Biochemist: A histidine sits on a helix of our target, the DUF6894 family protein from Pararhizobium haloflavum, facing a nanobody binder.

The target sequence is: MPIYYFDTIEDTELFPDDEGVELQHADEAEAMARHALADLIRERLLDNHLGSLVIEIRDEQDEPLARFVLTSARVGFNRT

The starting nanobody is: EVQLVESGGGLVQPGGSLRLSCAASGSISRIIYMAWYRQAPGKGRELVAGISSSGETFYADSVKGRFTISRDNAKNTLYLQMNSLRPEDTAVYYCAFLGFKGSGLTFSLYWGQGTLVTVSS

A model of the two together, with the target as the first chain:
């Protein structure tokens, strides 16, 4: 069964995955990445932390398969 | 630390049903995904079913329509209802929880010890 690796980047900090996760298909790996990002962005927004969240999926040959990017920002509109 | 304990395995006749449970103990936070895997004798471990923190479910094609994964967030417990069991479902079933390790954002997969399911006449 294929192994997939999930590297997380928050702003400029890398959290590499050295363990991997055995999954049947790449579709499951991509679903896991989306779910992880959804949970993280919810937590970060509730804590007033805006920035960049990235999860990159690699296979057993260390080849990137997919990259999911989320960015959040507050845009204020001042009126005089 | 996280400890996962499976239960509910056993011997059942073809066409029968079993309900597996996986109880988590220890400090579990930021759980992203929970799943059941199985390993038949002489084969690799394979994904059976998974459920996300938001309740989205995934099933291997071989069990779709026969197995139902569910969770009880209040009890940190994962379930697998197995119906219409077949001899090829015979395996050791493992639960697995995916979360972030420590205080960082490093993925980590936690495994249970396994519970044996035997489907035989």
């Amino acid at each position: 069964m294929p192994i997939y690796y999930f590297d997380t980047i928050e702003d400029t900090e890398l959290f590499p995955d050295d363990e991997g996760v055995e999954l049947q298909h790449a579709d499951e790996a991509e679903a896991m990445a989306r779910h992880a990002l959804a949970d993280l962005i919810r937590e970060r927004l509730l804590d007033n932390h805006l920035g960049s969240l990235v999860i990159e999926i690699r296979d057993e040959q260390d080849e990137p398969l997919a990259r999911f990017v989320l960015t959040s920002a507050r845009v204020g509109f001042n009126r005089t | 630390e996280v400890q996962l304990v499976e239960s509910g395995g056993g011997l059942v006749q073809p066409g029968g049903s079993l309900r597996l449970s996986c109880a988590a103990s220890g400090s579990i936070s930021r759980i992203i995904y929970m799943a059941w895997y199985r390993q038949a004798p002489g084969k690799g471990r394979e994904l059976v079913a998974g459920i996300s923190s938001s309740g989205e479910t995934f099933y291997a094609d071989s069990v779709k329509g026969r197995f139902t994964i569910s969770r009880d967030n209040a009890k940190n417990t994962l379930y697998l209802q197995m119906n219409s069991l077949r001899p090829e479902d015979t395996a050791v079933y493992y639960c697995a929880f995916l979360g972030f390790k420590g205080s960082g954002l490093t993925f980590s997969l936690y495994w249970g010890q396994g519970t044996l399911v035997t489907v035989s006449s």

How do they meet?

Structural biologist: The structures and binding outcomes here are all predictions, with no measured affinities behind them. Numbering runs sequentially along each chain, not by an antibody scheme. The binder's CDR1 and CDR2 loops meet the target helix carrying that histidine, His35, along with Met32 and Asp39. CDR3 reaches both this helix and the neighboring strands.

Biochemist: The first step pairs S53T in CDR2 with G104A in CDR3. What happens?

Structural biologist: The pair is predicted to diminish binding. Ser53 hydrogen-bonds to the target's Asp39, whereas the branched Thr53 finds no stable partner, and binder Ser108 loses its bond to target Glu19. Ala104 rests more fully on target Phe15 than glycine does, apparently without making up the loss.

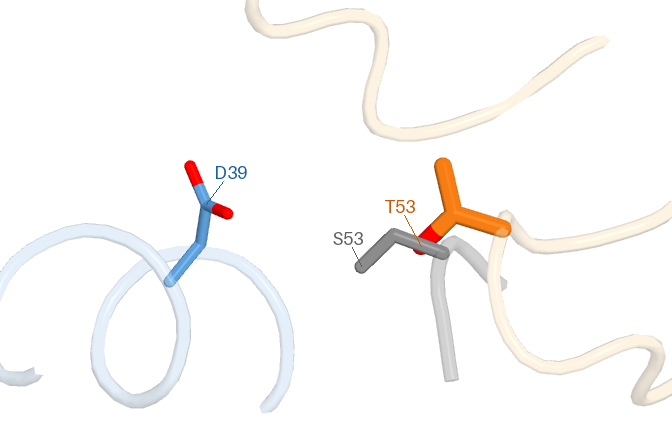
S53T is shown near target Asp39, with the old side chain gray, the new one orange and the target residue blue. Here and below, any dashes link polar atoms that lie close in one sampled model; only those that persist from model to model count as bonds in the text.

Biochemist: What about S53T with Y33R in CDR1?

Structural biologist: This is predicted to diminish binding sharply. Tyr33 originally lies against the target's Met32, and Ser53 bonds to its Asp39, but the variant cannot be placed reliably. A charge beside greasy methionine may add to the cost of disturbing the serine.

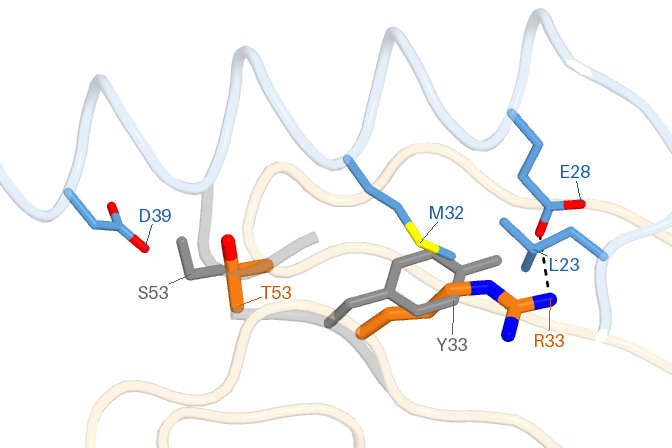
Y33R and S53T are shown with target Leu23, Glu28, Met32 and Asp39.

Biochemist: And Y33F alone?

Structural biologist: That replacement is predicted to boost binding, so it enters the parent sequence, the best design so far, on which further steps build. Both rings contact the target's Met32. Shedding the hydroxyl may suit that nonpolar neighbor, though the contacts themselves show no difference.

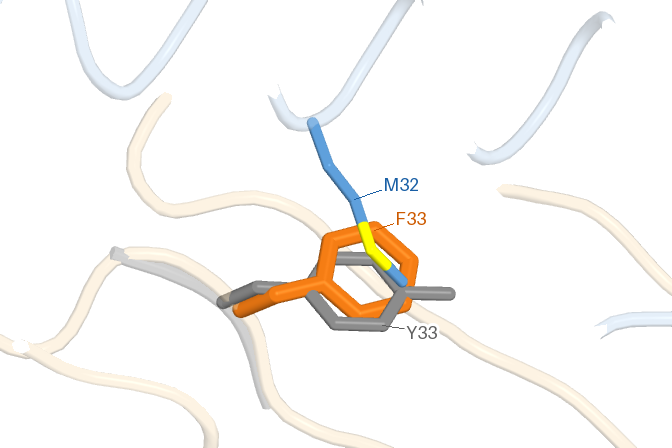
Y33F is shown beside target Met32.

Biochemist: What does F100A do in CDR3?

Structural biologist: It is predicted to diminish binding greatly. Phe100 covers Ala36 and Leu40 on the target helix, and with alanine no dependable arrangement emerges. A methyl group probably cannot fill the space the ring leaves.

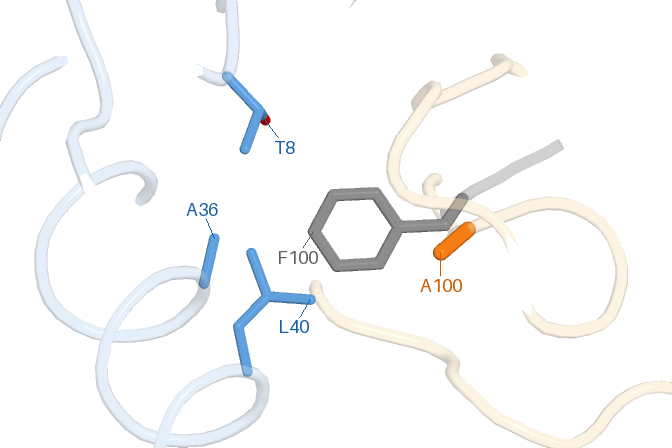
F100A appears with target Thr8, Ala36 and Leu40.

Biochemist: Suppose F33W comes with S52K in CDR2.

Structural biologist: Binding is predicted to diminish steeply. In the parent sequence, Phe33 meets target Met32 and Ser52 sits against target His35, while the variant's placement is uncertain. Both new side chains are larger and could crowd the helix, but their effects cannot be separated.

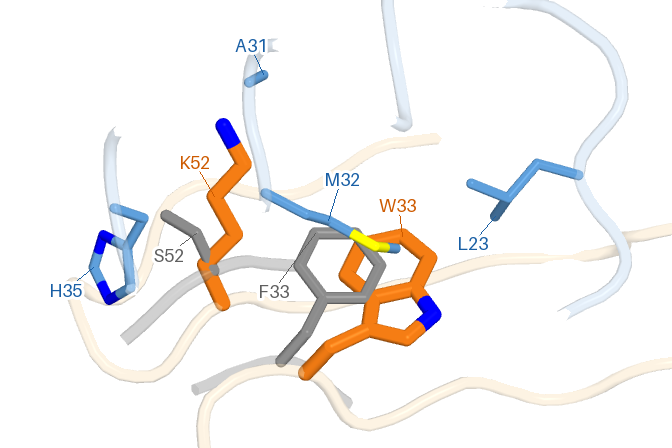
F33W and S52K are drawn with target Leu23, Ala31, Met32 and His35.

Biochemist: How about F33S with T106I in CDR3?

Structural biologist: Together they are predicted to diminish binding substantially. Ser33 only grazes the target's Met32, where phenylalanine fits snugly. Ile106 settles on target Phe15, while threonine merely brushes Phe15 and Pro16. That gain seems too small to offset uncovering the methionine.

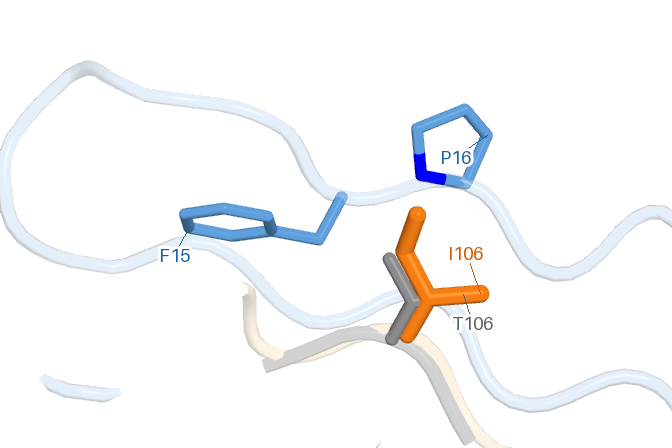
T106I is shown beside target Phe15 and Pro16.

Biochemist: What follows from R30E in CDR1?

Structural biologist: The charge reversal is predicted to diminish binding. Arg30 lies near the target's positive Arg44, but Glu30 lies near its negative Glu43. With both charges present on this part of the target, one repulsion probably just replaces another.

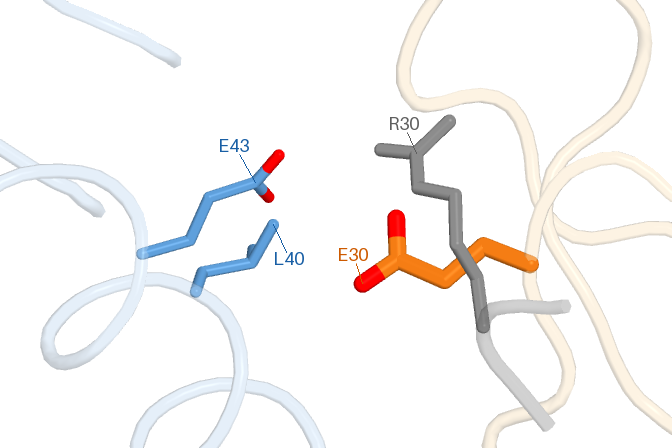
R30E appears with target Leu40 and Glu43.

Biochemist: What if F33Y is paired with L105T in CDR3?

Structural biologist: That step is predicted to diminish binding markedly. In the parent sequence, Phe33 contacts target Met32, and Leu105 sits among target Thr8, Glu10, Phe15 and Leu40, its backbone hydrogen-bonded to Thr8. The variant settles into no convincing position. Short, polar threonine may fill leucine's niche poorly, and restoring Tyr33 undoes a replacement that is favorable in this setting.

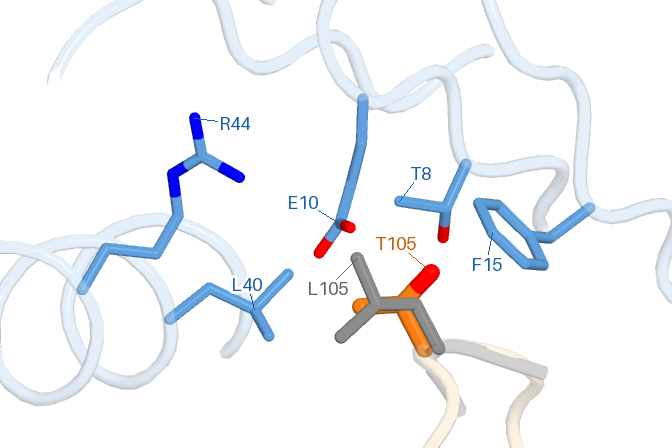
L105T is shown with target Thr8, Glu10, Phe15, Leu40 and Arg44.

Biochemist: And R30Y, back in CDR1?

Structural biologist: Like glutamate, tyrosine here is predicted to diminish binding. It removes the like-charge pairing with target Arg44, leans on target Asp39 and hydrogen-bonds to that residue's backbone. These contacts look favorable and do not explain the outcome. Arg30 stays.

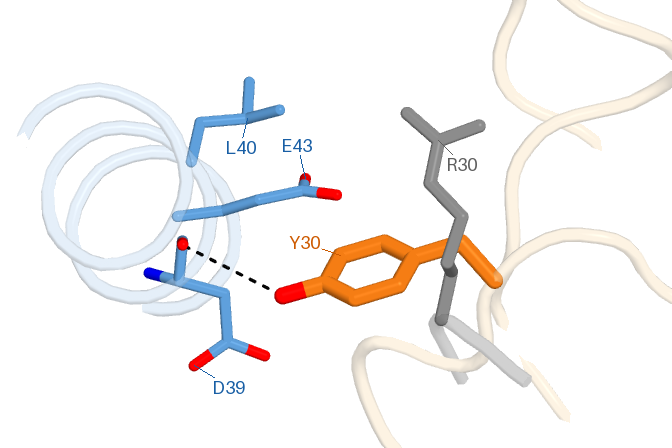
R30Y is shown with target Asp39, Leu40 and Glu43.

Biochemist: The next step combines F100W and F107I in CDR3. How does it fare?

Structural biologist: It is predicted to boost binding, and both replacements join the parent sequence. Trp100 keeps phenylalanine's contacts with target Ala36 and Leu40 and adds a hydrogen bond to Asp39, which its indole NH can donate. Ile107 retains target Phe6 and Ala36 but no longer reaches Ile55.

The whole binder also shifts. Its Phe33 moves from target Met32 to His35, its Ile32 gains target Asp39, and its framework Arg45 makes a backbone hydrogen bond to target Gln24. Framework Tyr37 lets go of target Met1 and Glu22. The indole bond plausibly helps, but neither replacement can take the credit alone.

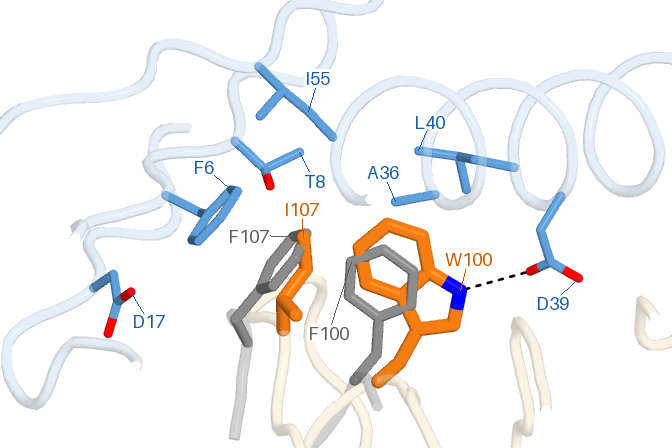
F100W and F107I are drawn with target residues including Phe6, Ala36, Asp39, Leu40 and Ile55.

Biochemist: From there, what do I32V in CDR1 and G104S do?

Structural biologist: They are predicted to diminish binding severely. Val32 touches the same target residues as isoleucine, His35, Ala36 and Asp39, and Ser104 skims target Phe15 as glycine does. Binder Thr106 loses its hydrogen bond to the backbone of target Pro16. Yet binder Arg30 gains salt bridges to target Asp39 and Glu43, and binder Ser53 bonds to target Arg42, so the contacts explain the size of the drop poorly.

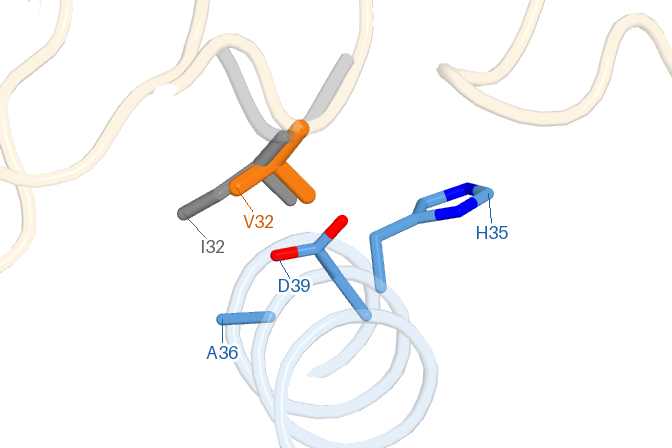
I32V is drawn with target His35, Ala36 and Asp39.

Biochemist: What about F33Y with G99K in CDR3?

Structural biologist: This combination is predicted to boost binding and becomes the parent sequence. Tyr33 lies on target His35 just as phenylalanine does, and neither Gly99 nor Lys99 has a lasting target contact. Binder Ile107 moves from target Ala36 to Met32. Tyrosine may be more welcome beside polar histidine than it is beside methionine in the starting arrangement, or lysine may restrict the loop's flexibility. The contacts do not settle which matters.

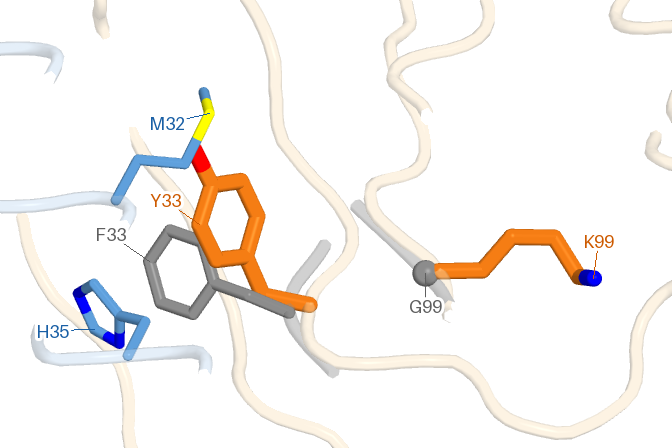
F33Y and G99K appear with target Met32 and His35.

Biochemist: And I107V with L109Y, both in CDR3?

Structural biologist: Greatly diminished binding is the prediction. Ile107 normally contacts target Phe6 and Met32, and Leu109 contacts target Val21 and Met32, but the variant has no trustworthy placement. Shortening one side chain while enlarging the other may spoil their shared fit around the methionine.

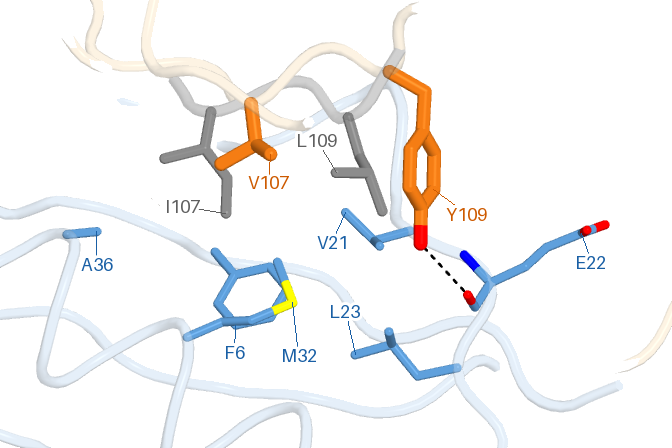
I107V and L109Y are shown with target residues including Phe6, Val21 and Met32.

Biochemist: How does Y33H fare with S108V in CDR3?

Structural biologist: That step is predicted to diminish binding strongly. His33 still meets target His35, and Val108, like serine, hardly reaches target Glu19. The losses lie elsewhere: binder Phe58 leaves target His35, binder Thr106 loses its bond to target Pro16, and binder Ile107 slips from target Met32 to Ala36. The harm may therefore be indirect.

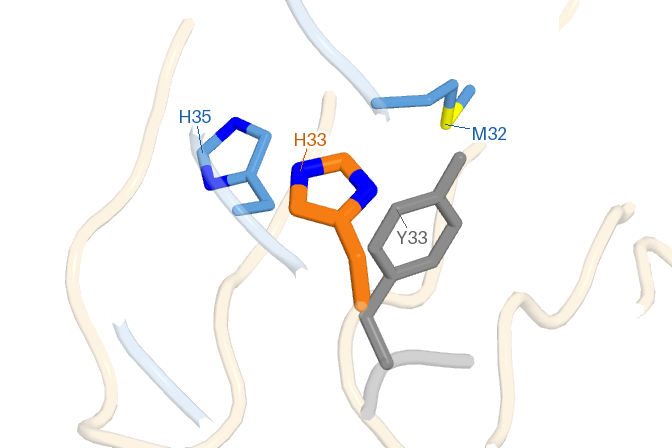
Y33H is shown beside target Met32 and His35.

Biochemist: What if S53H accompanies I107Y?

Structural biologist: Binding is predicted to diminish by a wide margin. Ser53 bonds to target Asp39 and Ile107 nestles against target Phe6 and Met32, whereas the variant's contacts are too uncertain to describe. The rings may fit poorly, although position 107 accepts phenylalanine in the starting design, so bulk alone is a doubtful explanation there.

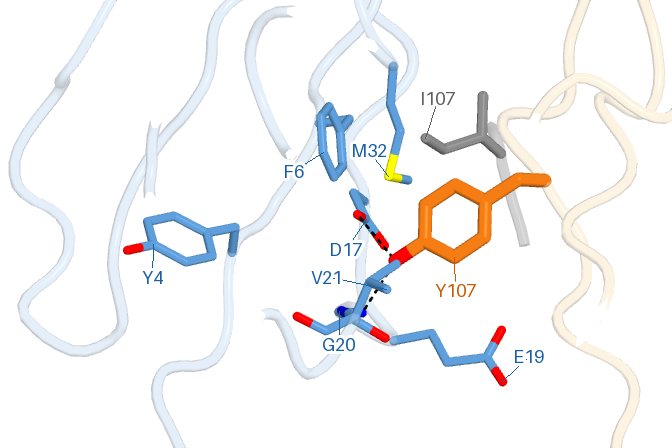
I107Y appears with target residues including Phe6, Val21 and Met32.

Biochemist: And Y33M with L109E?

Structural biologist: These are predicted to diminish binding heavily. Met33 keeps the contact with target His35, but Glu109 holds only target Val21, where leucine also reaches Met32. Binder Ile107 loses that methionine too, and binder Thr106 releases target Pro16 and Asp17. A carboxylate probably suits this nonpolar patch badly.

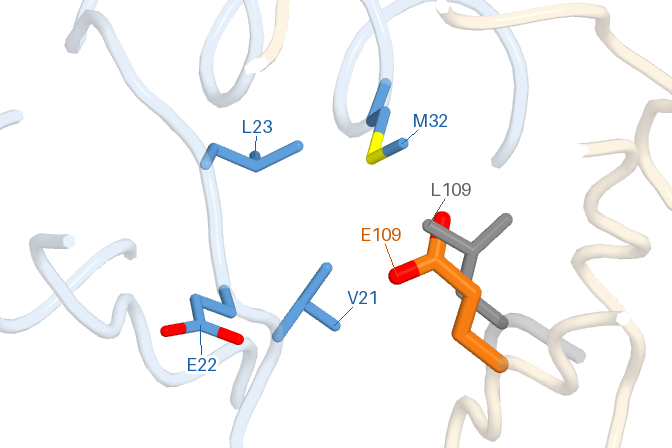
L109E is drawn with target Val21, Glu22, Leu23 and Met32.

Biochemist: What comes of Y33P with L105H in CDR3?

Structural biologist: The pair is predicted to diminish binding drastically. Tyr33 rests on target His35, while Leu105 lies among target Thr8, Glu10, Phe15 and Leu40, with its backbone bonded to Thr8. No reliable complex emerges for the variant. Proline may distort CDR1, and histidine may be too polar for leucine's niche.

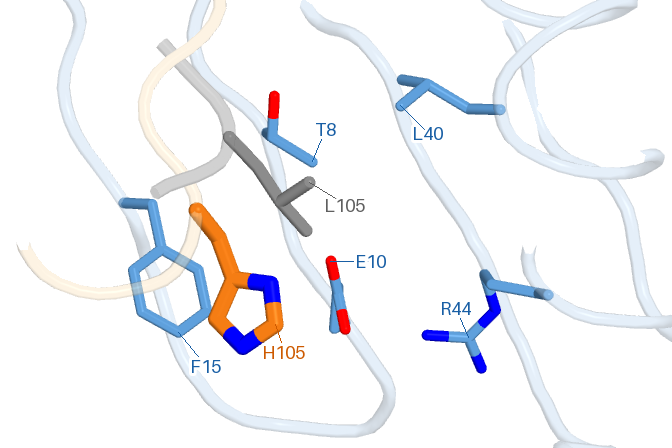
L105H is shown with target Thr8, Glu10, Phe15, Leu40 and Arg44.

Biochemist: How about G104A with L105F?

Structural biologist: This step is predicted to diminish binding. Ala104, like glycine, only brushes target Phe15. Phe105 keeps the backbone bond to target Thr8 and most of leucine's neighbors, but trades target Glu10 for Arg44. The flat ring may fit less well, though G104A also appears in an earlier unfavorable pair and could contribute.

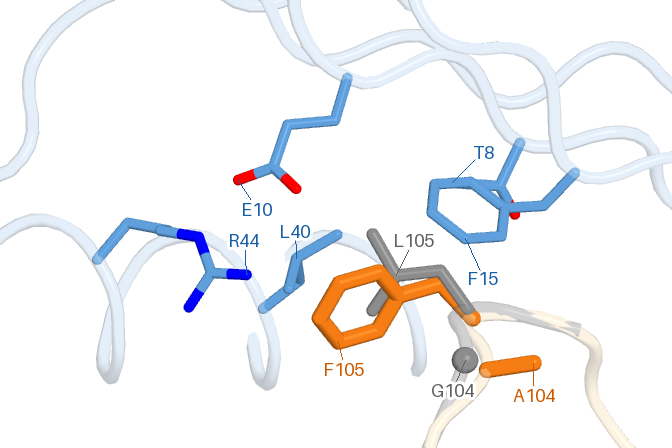
L105F and G104A appear with target Thr8, Glu10, Phe15, Leu40 and Arg44.

Biochemist: Which design comes out best overall?

Structural biologist: The one carrying G99K, F100W and F107I, with position 33 back at tyrosine. Its predicted binding is far better than the starting design's, and its interface is modelled with confidence.

Its sequence is: EVQLVESGGGLVQPGGSLRLSCAASGSISRIIYMAWYRQAPGKGRELVAGISSSGETFYADSVKGRFTISRDNAKNTLYLQMNSLRPEDTAVYYCAFLKWKGSGLTISLYWGQGTLVTVSS

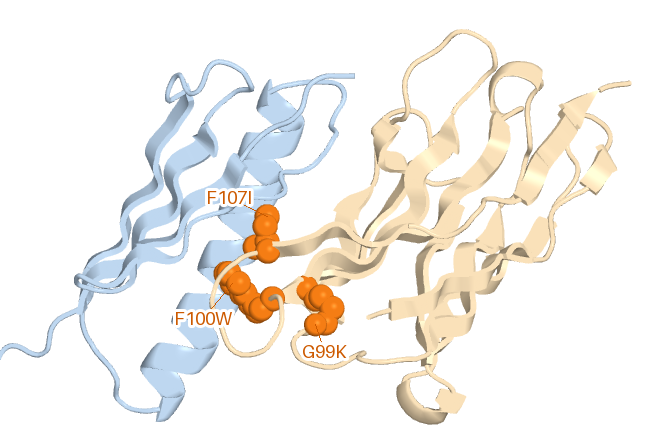
The whole final complex is shown with the target pale blue, the binder pale orange and the side chains that differ from the start as orange spheres.

Biochemist: So what does this target want from a binder?

Structural biologist: The predictions favor a hydrophobic CDR3 face supported by hydrogen bonds. Binder position 100 wants a large aromatic over target Ala36 and Leu40, with tryptophan also bonding to Asp39. Aliphatic side chains suit the rest: Leu105 between target Phe15 and Leu40, and Ile107 and Leu109 around target Met32. Alongside them, binder Thr106 bonds to the backbone of target Pro16, and binder Lys101 forms a salt bridge with target Glu19.

On the helix, the favored design sets binder Ile32, Tyr33 and Phe58 against target His35, with the small Ser53 bonding to target Asp39. Phenylalanine or tyrosine suits position 33, depending on the surrounding sequence.

The predictions disfavor alanine at binder position 100 and glutamate or tyrosine at 30. Less certainly, because these replacements come in pairs, they argue against enlarging positions 52, 53 or 104, or putting polar or charged groups at 105, 107 or 109.